Side-chain substitutions in an antibody Fv directed at arsenate reductase

The target is an arsenate reductase from Pseudomonadota, an enzyme that reduces arsenate to arsenite. The sequence used may represent a single domain of the protein.

Target sequence: MSQKVRVYHNPGCSKCRLTMEILDDKGVDTSVIEYLNTPPNHDELNEMLDLLGVEPREIMRKHEAPYRENGLDDPGLSREQLIQAMIEHPILMERPIIINGNKATIGRPPEKVLDIL

The binder is a 228-residue antibody Fv, with residues numbered sequentially along each chain and not by an antibody convention.

Starting sequences: VH: EVQLVESGGGLVQPGGSLRLSCATSGYNFNKLGLHWVRQAPGKGLEWVASIYAPTGTINYNQRFKGRFTISLDKSKRTAYLQMNSLRAEDTAVYYCASLYDGIFAYWGQGTLVTVSS VL: DIQMTQSPSSLSASVGDRVTITCRASQSLSGVYGKVVHWYQQKPGKAPKVLISYASKLQSGVPSRFSGSGSGTDFTLTISSLQPEDFATYYCQHHDRGIYTFGQGTKVEIK

This is the structural model for those sequences.
């Protein structure tokens, strides 16, 4: 069974780069997911949300155009619909998201990754 | 267990006013989206209005805008439908209902409003 | 505003019959709201009960003789073998950006 720490990563994001530096400094074995190119599937997003203990909108970048264009602030939308919106528009996902076994965190600030090692 | 109990129905003359109440219990208040749905005798379901407790967001069926007002008293966990300028065609059973996973999963038993001279 | 038109308005059928009810949206449904068509059953004096959500998802405790399908403008509810307890009125329902719309209903009666 792999013990690799999964990192949902955008190379254009400074918080992602800083989080990777912390993990590298600690010698952590990582599996890097470029989620803009390879979006998580439905099960992966559900797992991510459950491990973080948050609702979907708490990991959504609400200033991005797809958020307004799809009316994602509508309280009548289900968890399923919001997950599907992130799959279809991965730019909506907050980053970095780090998963180590049964623990997850958002690297904002990057040092939060240390809480799950 | 989620429970929705309507009250305040009755007989009223055309042009009159009436306030319906929907007492709620067993619901996670941070997720409470309360709706009014009516059904005239022998007719279909018609959505009237909604209020989302966390943000106070309100939506109306355009047919009722200006005559009906939805509101919420958080301390009493009760929603209201204020109906003004009532007409004979407003005669209906009025249900309160709430969403689970984006579907109307919870309904009260309804309260009858009769508008007649 | 998107309107949902059901057909037929009523039908008579025998136990064991296959029944199909259609719901047509006034414009094509797409995007986040594209599969938001739910089917409810209502018996006299009772509140509606959800059977099918999101066009095709069978709700827990609902018999497998009920199924739903569709996309775009046309959505269907099918009862593969009608049972005595299925004589009721059926509604489709759509939701778009905070606005909720029911079809006018289809009454299924015993022949």
């Amino acid at each position: 069974m792999s013990q690799k720490v999964r990192v949902y990563h955008n190379p254009g994001c400074s918080k992602c780069r800083l989080t990777m530096e912390i993990l590298d400094d600690k010698g952590v074995d990582t599996s890097v997911i470029e989620y803009l190119n390879t979006p998580p599937n439905h099960d992966e997003l559900n797992e991510m949300l459950d491990l973080l203990g948050v609702e979907p909108r708490e990991i959504m970048r609400k200033h991005e155009a797809p958020y307004r264009e799809n009316g994602l602030d509508d309280p009548g939308l289900s968890r399923e619909q919001l997950i599907q919106a992130m799959i279809e528009h991965p730019i909506l996902m907050e980053r970095p998201i780090i998963i180590n076994g049964n623990k997850a965190t958002i690297g904002r600030p990057p040092e939060k990754v240390l809480d799950i090692l | 267990e989620v429970q929705l109990v309507e009250s305040g129905g009755g007989l009223v003359q055309p042009g009159g006013s009436l306030r319906l109440s929907c007492a709620t219990s067993g619901y996670n208040f941070n997720k409470l989206g309360l709706h009014w749905v009516r059904q005239a005798p022998g007719k279909g379901l018609e959505w009237v209005a909604s209020i989302y407790a966390p943000t106070g967001t309100i939506n109306y069926n355009q047919r009722f805008k200006g005559r009906f007002t939805i509101s919420l008293d958080k301390s009493k966990r009760t929603a209201y439908l204020q109906m003004n300028s009532l007409r004979a065609e407003d005669t209906a059973v009025y249900y309160c209902a709430s969403l689970y996973d984006g579907i109307f999963a919870y309904w009260g038993q309804g309260t009858l409003v009769t508008v007649s001279s | 505003d998107i309107q949902m038109t059901q057909s037929p308005s009523s039908l008579s059928a025998s136990v064991g019959d296959r029944v199909t009810i259609t719901c047509r949206a006034s414009q094509s449904l797409s995007g986040v709201y594209g599969k938001v068509v739910h089917w409810y059953q209502q018996k006299p004096g009772k509140a509606p009960k959800v059977l099918i959500s999101y066009a095709s998802k069978l709700q827990s405790g609902v018999p497998s003789r009920f199924s739903g399908s569709g996309s775009g403008t046309d959505f269907t509810l099918t009862i593969s073998s009608l049972q005595p307890e299925d004589f009721a009125t059926y509604y489709c329902q759509h939701h778009d950006r905070g606005i909720y719309t029911f079809g006018q209903g289809t009454k299924v009666e015993i022949k």

The site is mainly a loop of the target running from Gly71 to Ser78, together with the helical residues Asn70, Arg79 and Gln81 and, on another loop, Glu55. All structures here are computed, and every effect on binding is judged from those models, not from measurement. Each mutant is compared with the parent sequence, meaning the best design so far. Residues labelled heavy or light belong to the antibody, and Asp74 and the other site residues belong to the target.

The first substitution is light Y100K, and the resulting interface is predicted to be far less stable. Light Tyr100, in CDR-L3, only grazes Gly76 of the target, yet with lysine there the Fv cannot be placed reliably. So slight a contact does not explain the loss. The aromatic ring may help to support the binding loops in a way that a flexible, charged chain cannot.

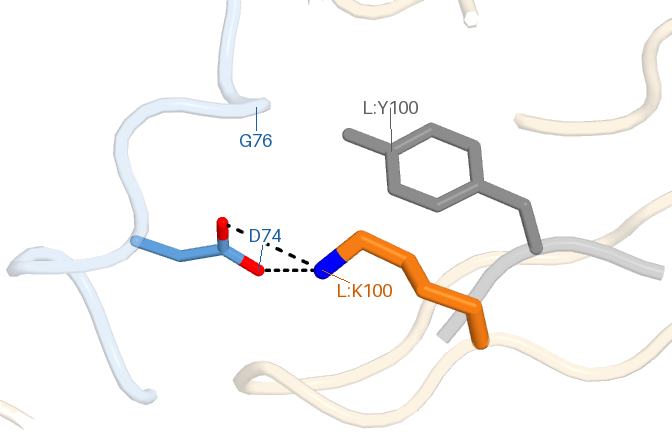
Light Y100K is shown near target Asp74 and Gly76, with the old side chain in gray, the new one in orange and target residues in blue. The close-ups each come from a single predicted structure, whose polar contacts are dashed; the discussion ignores those that don't recur across predictions.

With light Y54T/Y100R in place, the binder appears in the models to fall far short of the parent sequence. Light Tyr54, in CDR-L2, originally rests against Gln81, but the mutant has no dependable binding geometry. The effects of the two substitutions cannot be separated, although both mutants with a positive side chain in place of light Tyr100 fare similarly.

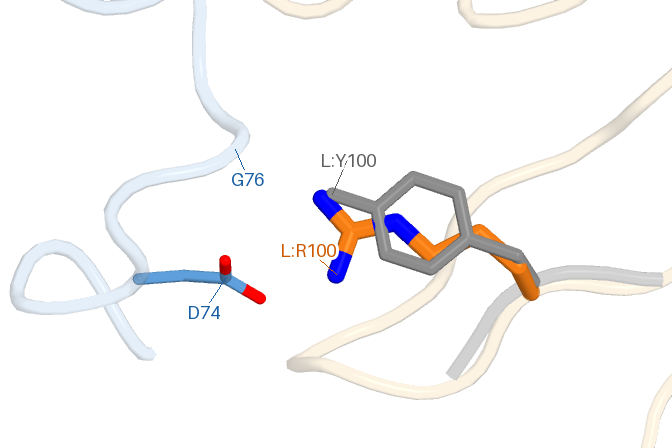
Light Y100R is shown with target Asp74 and Gly76.

The light H95R mutant is expected to bind much more weakly than the parent sequence. Light His95, in CDR-L3, forms a hydrogen bond with Asp74 and lies against Gly76. Arginine might seem a natural partner for aspartate, but no convincing complex emerges. The position probably depends on the particular reach and shape of the imidazole ring.

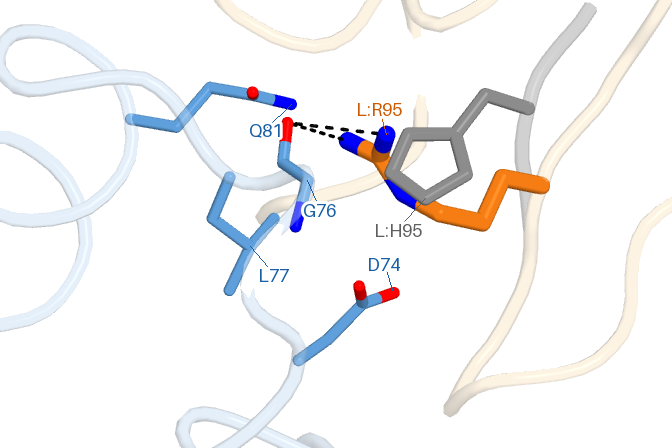
Light H95R is shown among target Asp74, Gly76, Leu77 and Gln81.

If the substitutions light Y33F/Y54W are made, the binder is predicted to bind the target less well. Light Tyr33, in CDR-L1, hydrogen-bonds to Asp74 and the backbone of Gly71 while leaning on Leu77. Phenylalanine lacks the hydroxyl and keeps only the Leu77 contact. Light Trp54 meets Ser78 instead of Gln81, against which light Val32 now packs. The missing hydrogen bonds are a likely cost, though the tryptophan may also contribute.

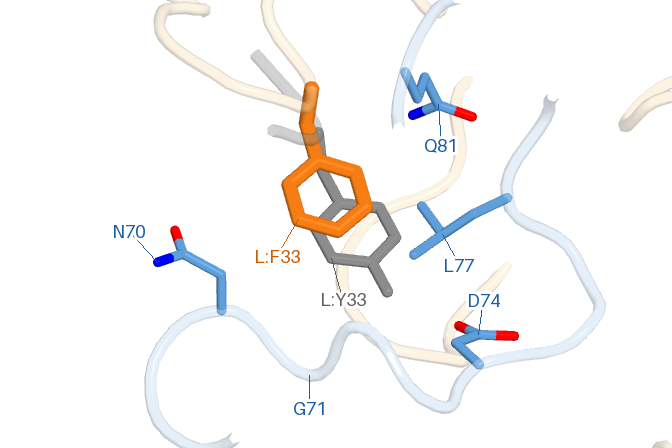
Light Y33F is shown with target Asn70, Gly71, Asp74, Leu77 and Gln81.

After heavy K31N with light V32F, the modelled interface is far less stable. Heavy Lys31, in CDR-H1, has only a marginal contact with Glu55. Light Val32, in CDR-L1, nestles against Asn70, Leu72 and Leu77, and its backbone hydrogen-bonds to Gln81. The mutant finds no reliable placement. Phenylalanine may be a poor fit for the space valine fills, but the removal of a positive charge near Glu55 could also matter.

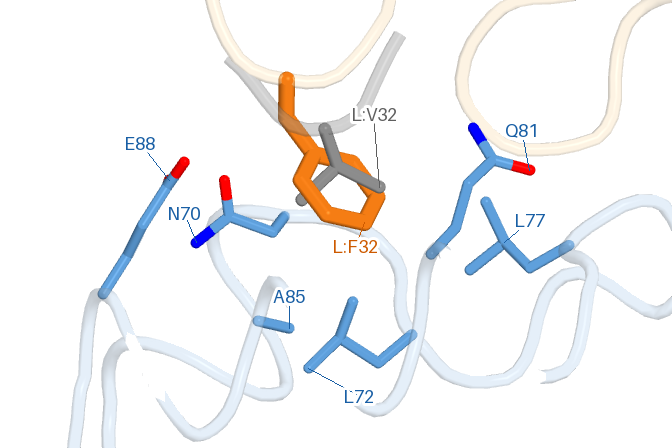
Light V32F is shown with target Asn70, Leu72, Leu77 and Gln81.

Carrying heavy G102R and light V32T, the binder is computed to underperform the parent sequence by a wide margin, again without a trustworthy complex. Heavy Gly102, in CDR-H3, brushes Gly76 and Ser78, where there may be little room for arginine. Threonine is close to valine in size but brings a hydroxyl up to the target's leucines. Both replacements of light Val32 are consistent with a need for a small nonpolar side chain, though neither is tested alone.

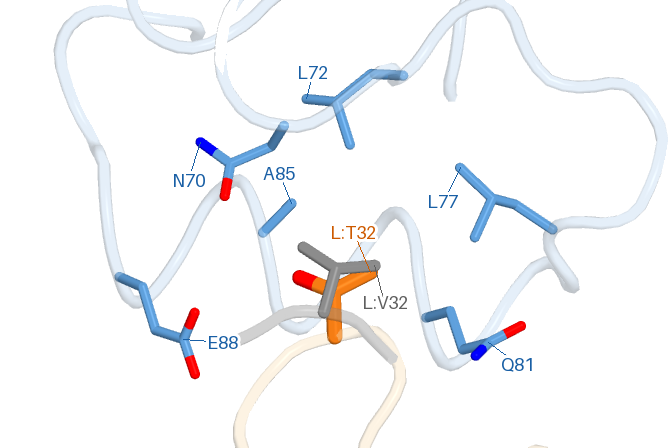
Light V32T is shown with target Asn70, Leu72, Leu77 and Gln81.

The mutant combining heavy D101I and light G98A is predicted to bind about as well as the parent sequence, which is retained. At heavy position 101, in CDR-H3, isoleucine skims Ser78 just as aspartate does. Light Ala98, in CDR-L3, keeps the hydrogen bond that glycine makes to Asp74. That bond comes from the backbone, so it can survive a small side-chain change that leaves the loop's shape intact.

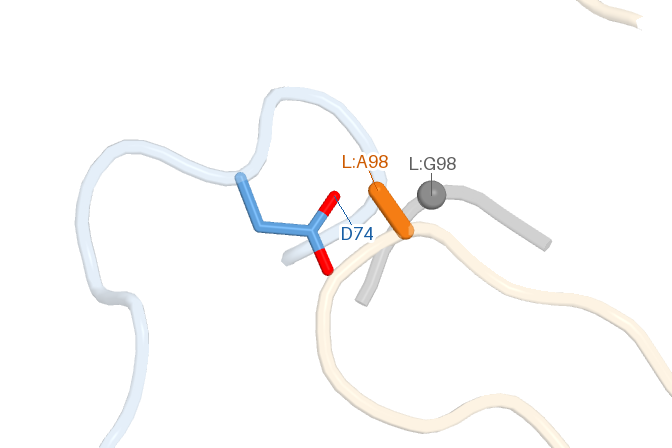
Light G98A is shown beside target Asp74.

With light Y33F/Y54E, the Fv is expected to bind less well. Light Phe33 again keeps Leu77 but loses the hydrogen bonds to Gly71 and Asp74. Light Glu54 stays against Gln81 and adds a hydrogen bond to Ser78. Elsewhere, heavy Asp101 meets Ser78 and hydrogen-bonds to the backbone of Arg79, while light Arg97 bonds to the backbone of target Glu69. These gains evidently do not compensate, and the substitution shared with the earlier Y33F mutant points to the tyrosine hydroxyl as a probable cause.

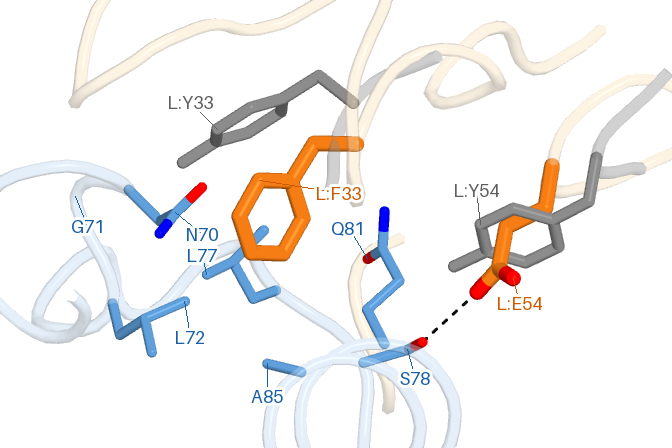
Light Y33F/Y54E is shown with target residues including Gly71, Leu77, Ser78 and Gln81.

The interface after light Y33W is predicted to be less stable. Tryptophan lies against Asp74 and Leu77 and hydrogen-bonds to the backbone of Asn70, but the bonds to Asp74 and Gly71 disappear. Neighbouring light Val32 also loses touch with Leu77. Together with the phenylalanine mutants, this suggests that an aromatic ring is not enough and that the position needs a donor placed where tyrosine holds its hydroxyl.

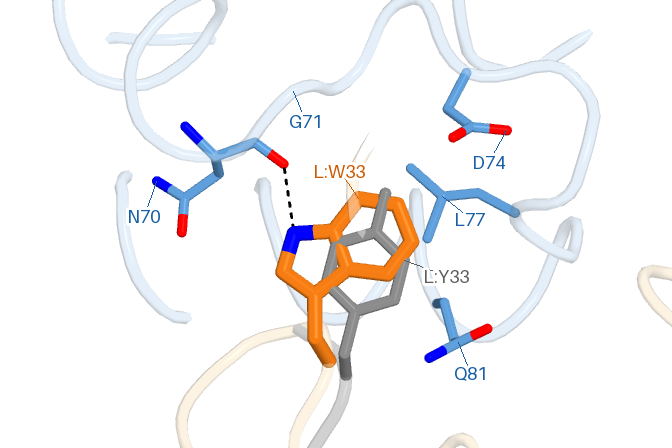
Light Y33W is shown with target Asn70, Gly71, Asp74, Leu77 and Gln81.

With heavy D101G and light Y54F in place, the modelled binder underperforms the parent sequence. Heavy Gly101 gives up a faint contact with Ser78, while light Phe54 sits against Gln81 as tyrosine does. These small differences do not account for the result. Glycine may loosen CDR-H3, or the tyrosine hydroxyl may have an indirect role.

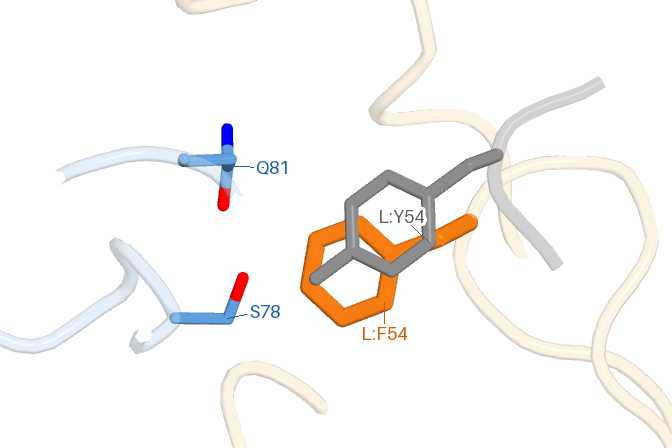
Light Y54F is shown with target Ser78 and Gln81.

The light V36S/R97Y mutant is predicted to bind more strongly, and it becomes the parent sequence. In CDR-L1, light Val36 hardly reaches Gln81, whereas serine forms a hydrogen bond with it. In CDR-L3, light Arg97 contributes a backbone hydrogen bond to Asp74. Tyrosine instead spreads its ring over Gly71, Asp73 and Asp74 and hydrogen-bonds to Asp73. A flat ring plausibly suits this loop because glycine leaves the main chain accessible. Both substitutions add contacts, so the gain belongs to the pair.

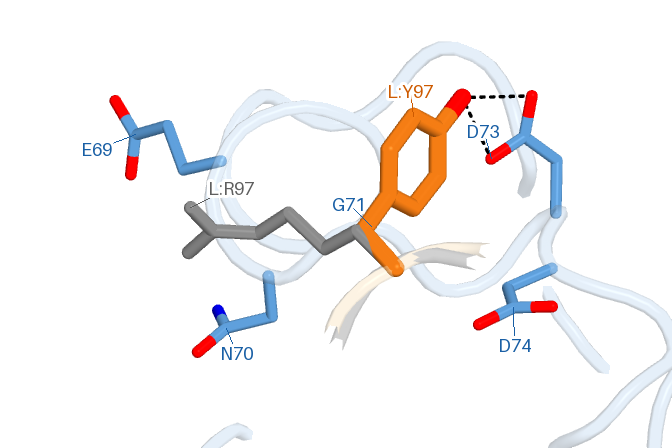
Light R97Y is shown along target Glu69, Asn70, Gly71, Asp73 and Asp74.

If light H95N is made in this new parent, the Fv is expected to bind far less well. Asparagine can form hydrogen bonds, yet no reliable complex remains to replace the histidine's contacts with Asp74 and Gly76. Since a longer and a shorter polar side chain both do badly here, exact geometry seems to count for more than polarity or charge.

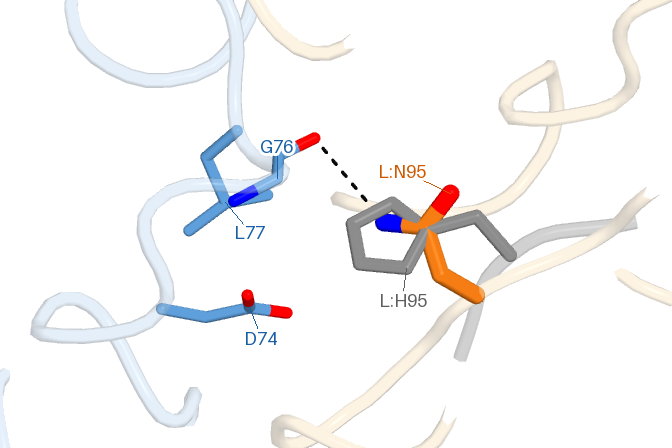
Light H95N is shown with target Asp74, Gly76 and Leu77.

After light Y97L, the computed interface is less stable. Leucine makes only glancing contact with Gly71 and Asp74, losing both the tyrosine's broad packing and its hydrogen bond to Asp73. Because this substitution is made alone, it supports a contribution from light Tyr97 that hydrophobic bulk does not reproduce.

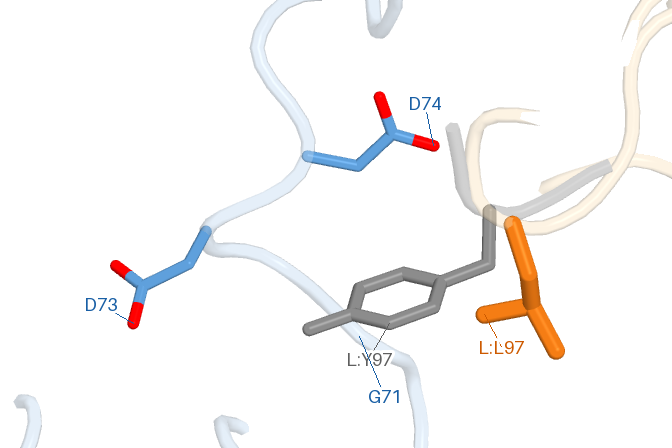
Light Y97L is shown with target Gly71, Asp73 and Asp74.

With heavy G33L in place, the binder is predicted to outbind the parent sequence, and the substitution is carried forward. Heavy Gly33, in CDR-H1, has no consistent contact with the target. Leucine reaches Pro75, which heavy Tyr52 of CDR-H2 also touches. The proline ring is nonpolar, so covering more of it with an aliphatic side chain is a likely source of the gain.

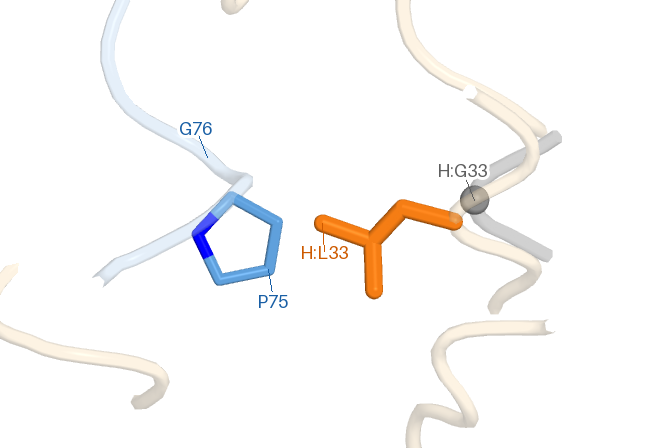
Heavy G33L is shown beside target Pro75 and Gly76.

The light Y97K mutant is expected to bind more weakly than the updated parent sequence. Lysine only brushes target Glu69 and Asp74, and the tyrosine's packing and bond to Asp73 are lost. Light Val32 shifts from Gln81 toward Asn70 and Leu72, and light Tyr54 gains a hydrogen bond to Ser78, without making up the difference. Despite the nearby carboxylates, a positive charge seems a poor exchange for a well-seated phenol ring.

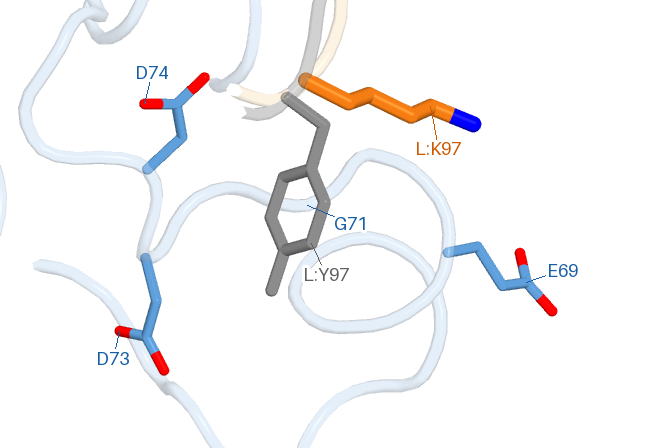
Light Y97K is shown with target Glu69, Gly71, Asp73 and Asp74.

The best design overall carries heavy G33L and light V36S/R97Y.

Final sequences: VH: EVQLVESGGGLVQPGGSLRLSCATSGYNFNKLLLHWVRQAPGKGLEWVASIYAPTGTINYNQRFKGRFTISLDKSKRTAYLQMNSLRAEDTAVYYCASLYDGIFAYWGQGTLVTVSS VL: DIQMTQSPSSLSASVGDRVTITCRASQSLSGVYGKSVHWYQQKPGKAPKVLISYASKLQSGVPSRFSGSGSGTDFTLTISSLQPEDFATYYCQHHDYGIYTFGQGTKVEIK

Its predicted binding is far better than that of the starting Fv, although the modelled interface is only moderately certain. In this model, the unchanged heavy Lys31 also forms a salt bridge with Glu55.

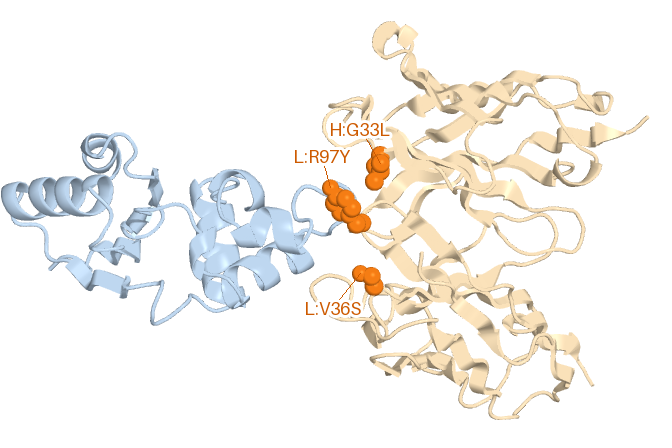
The whole final complex is shown with the target in pale blue, the binder in pale orange and the side chains that differ from the start as orange spheres.

For this target, the predictions favor a binder organized around Asp74, with hydrogen bonds from light Tyr33, light His95 and the backbone of light residue 98, where alanine appears tolerated. They favor tyrosine at light 97 to cover Gly71, Asp73 and Asp74, and nonpolar packing on Pro75 from heavy Leu33 beside heavy Tyr52. Near Leu77 and Gln81, they support keeping light Val32 and Tyr54 and placing a small polar serine at light 36, although these positions are only ever varied together with others.

The predictions disfavor phenylalanine or tryptophan at light 33, arginine or asparagine at light 95, leucine or lysine at light 97, and positive side chains in place of light Tyr100. Acidic as the site is, no mutant that introduces lysine or arginine is predicted to improve binding. The models prefer side chains that fit the loop closely and place their hydrogen bonds precisely.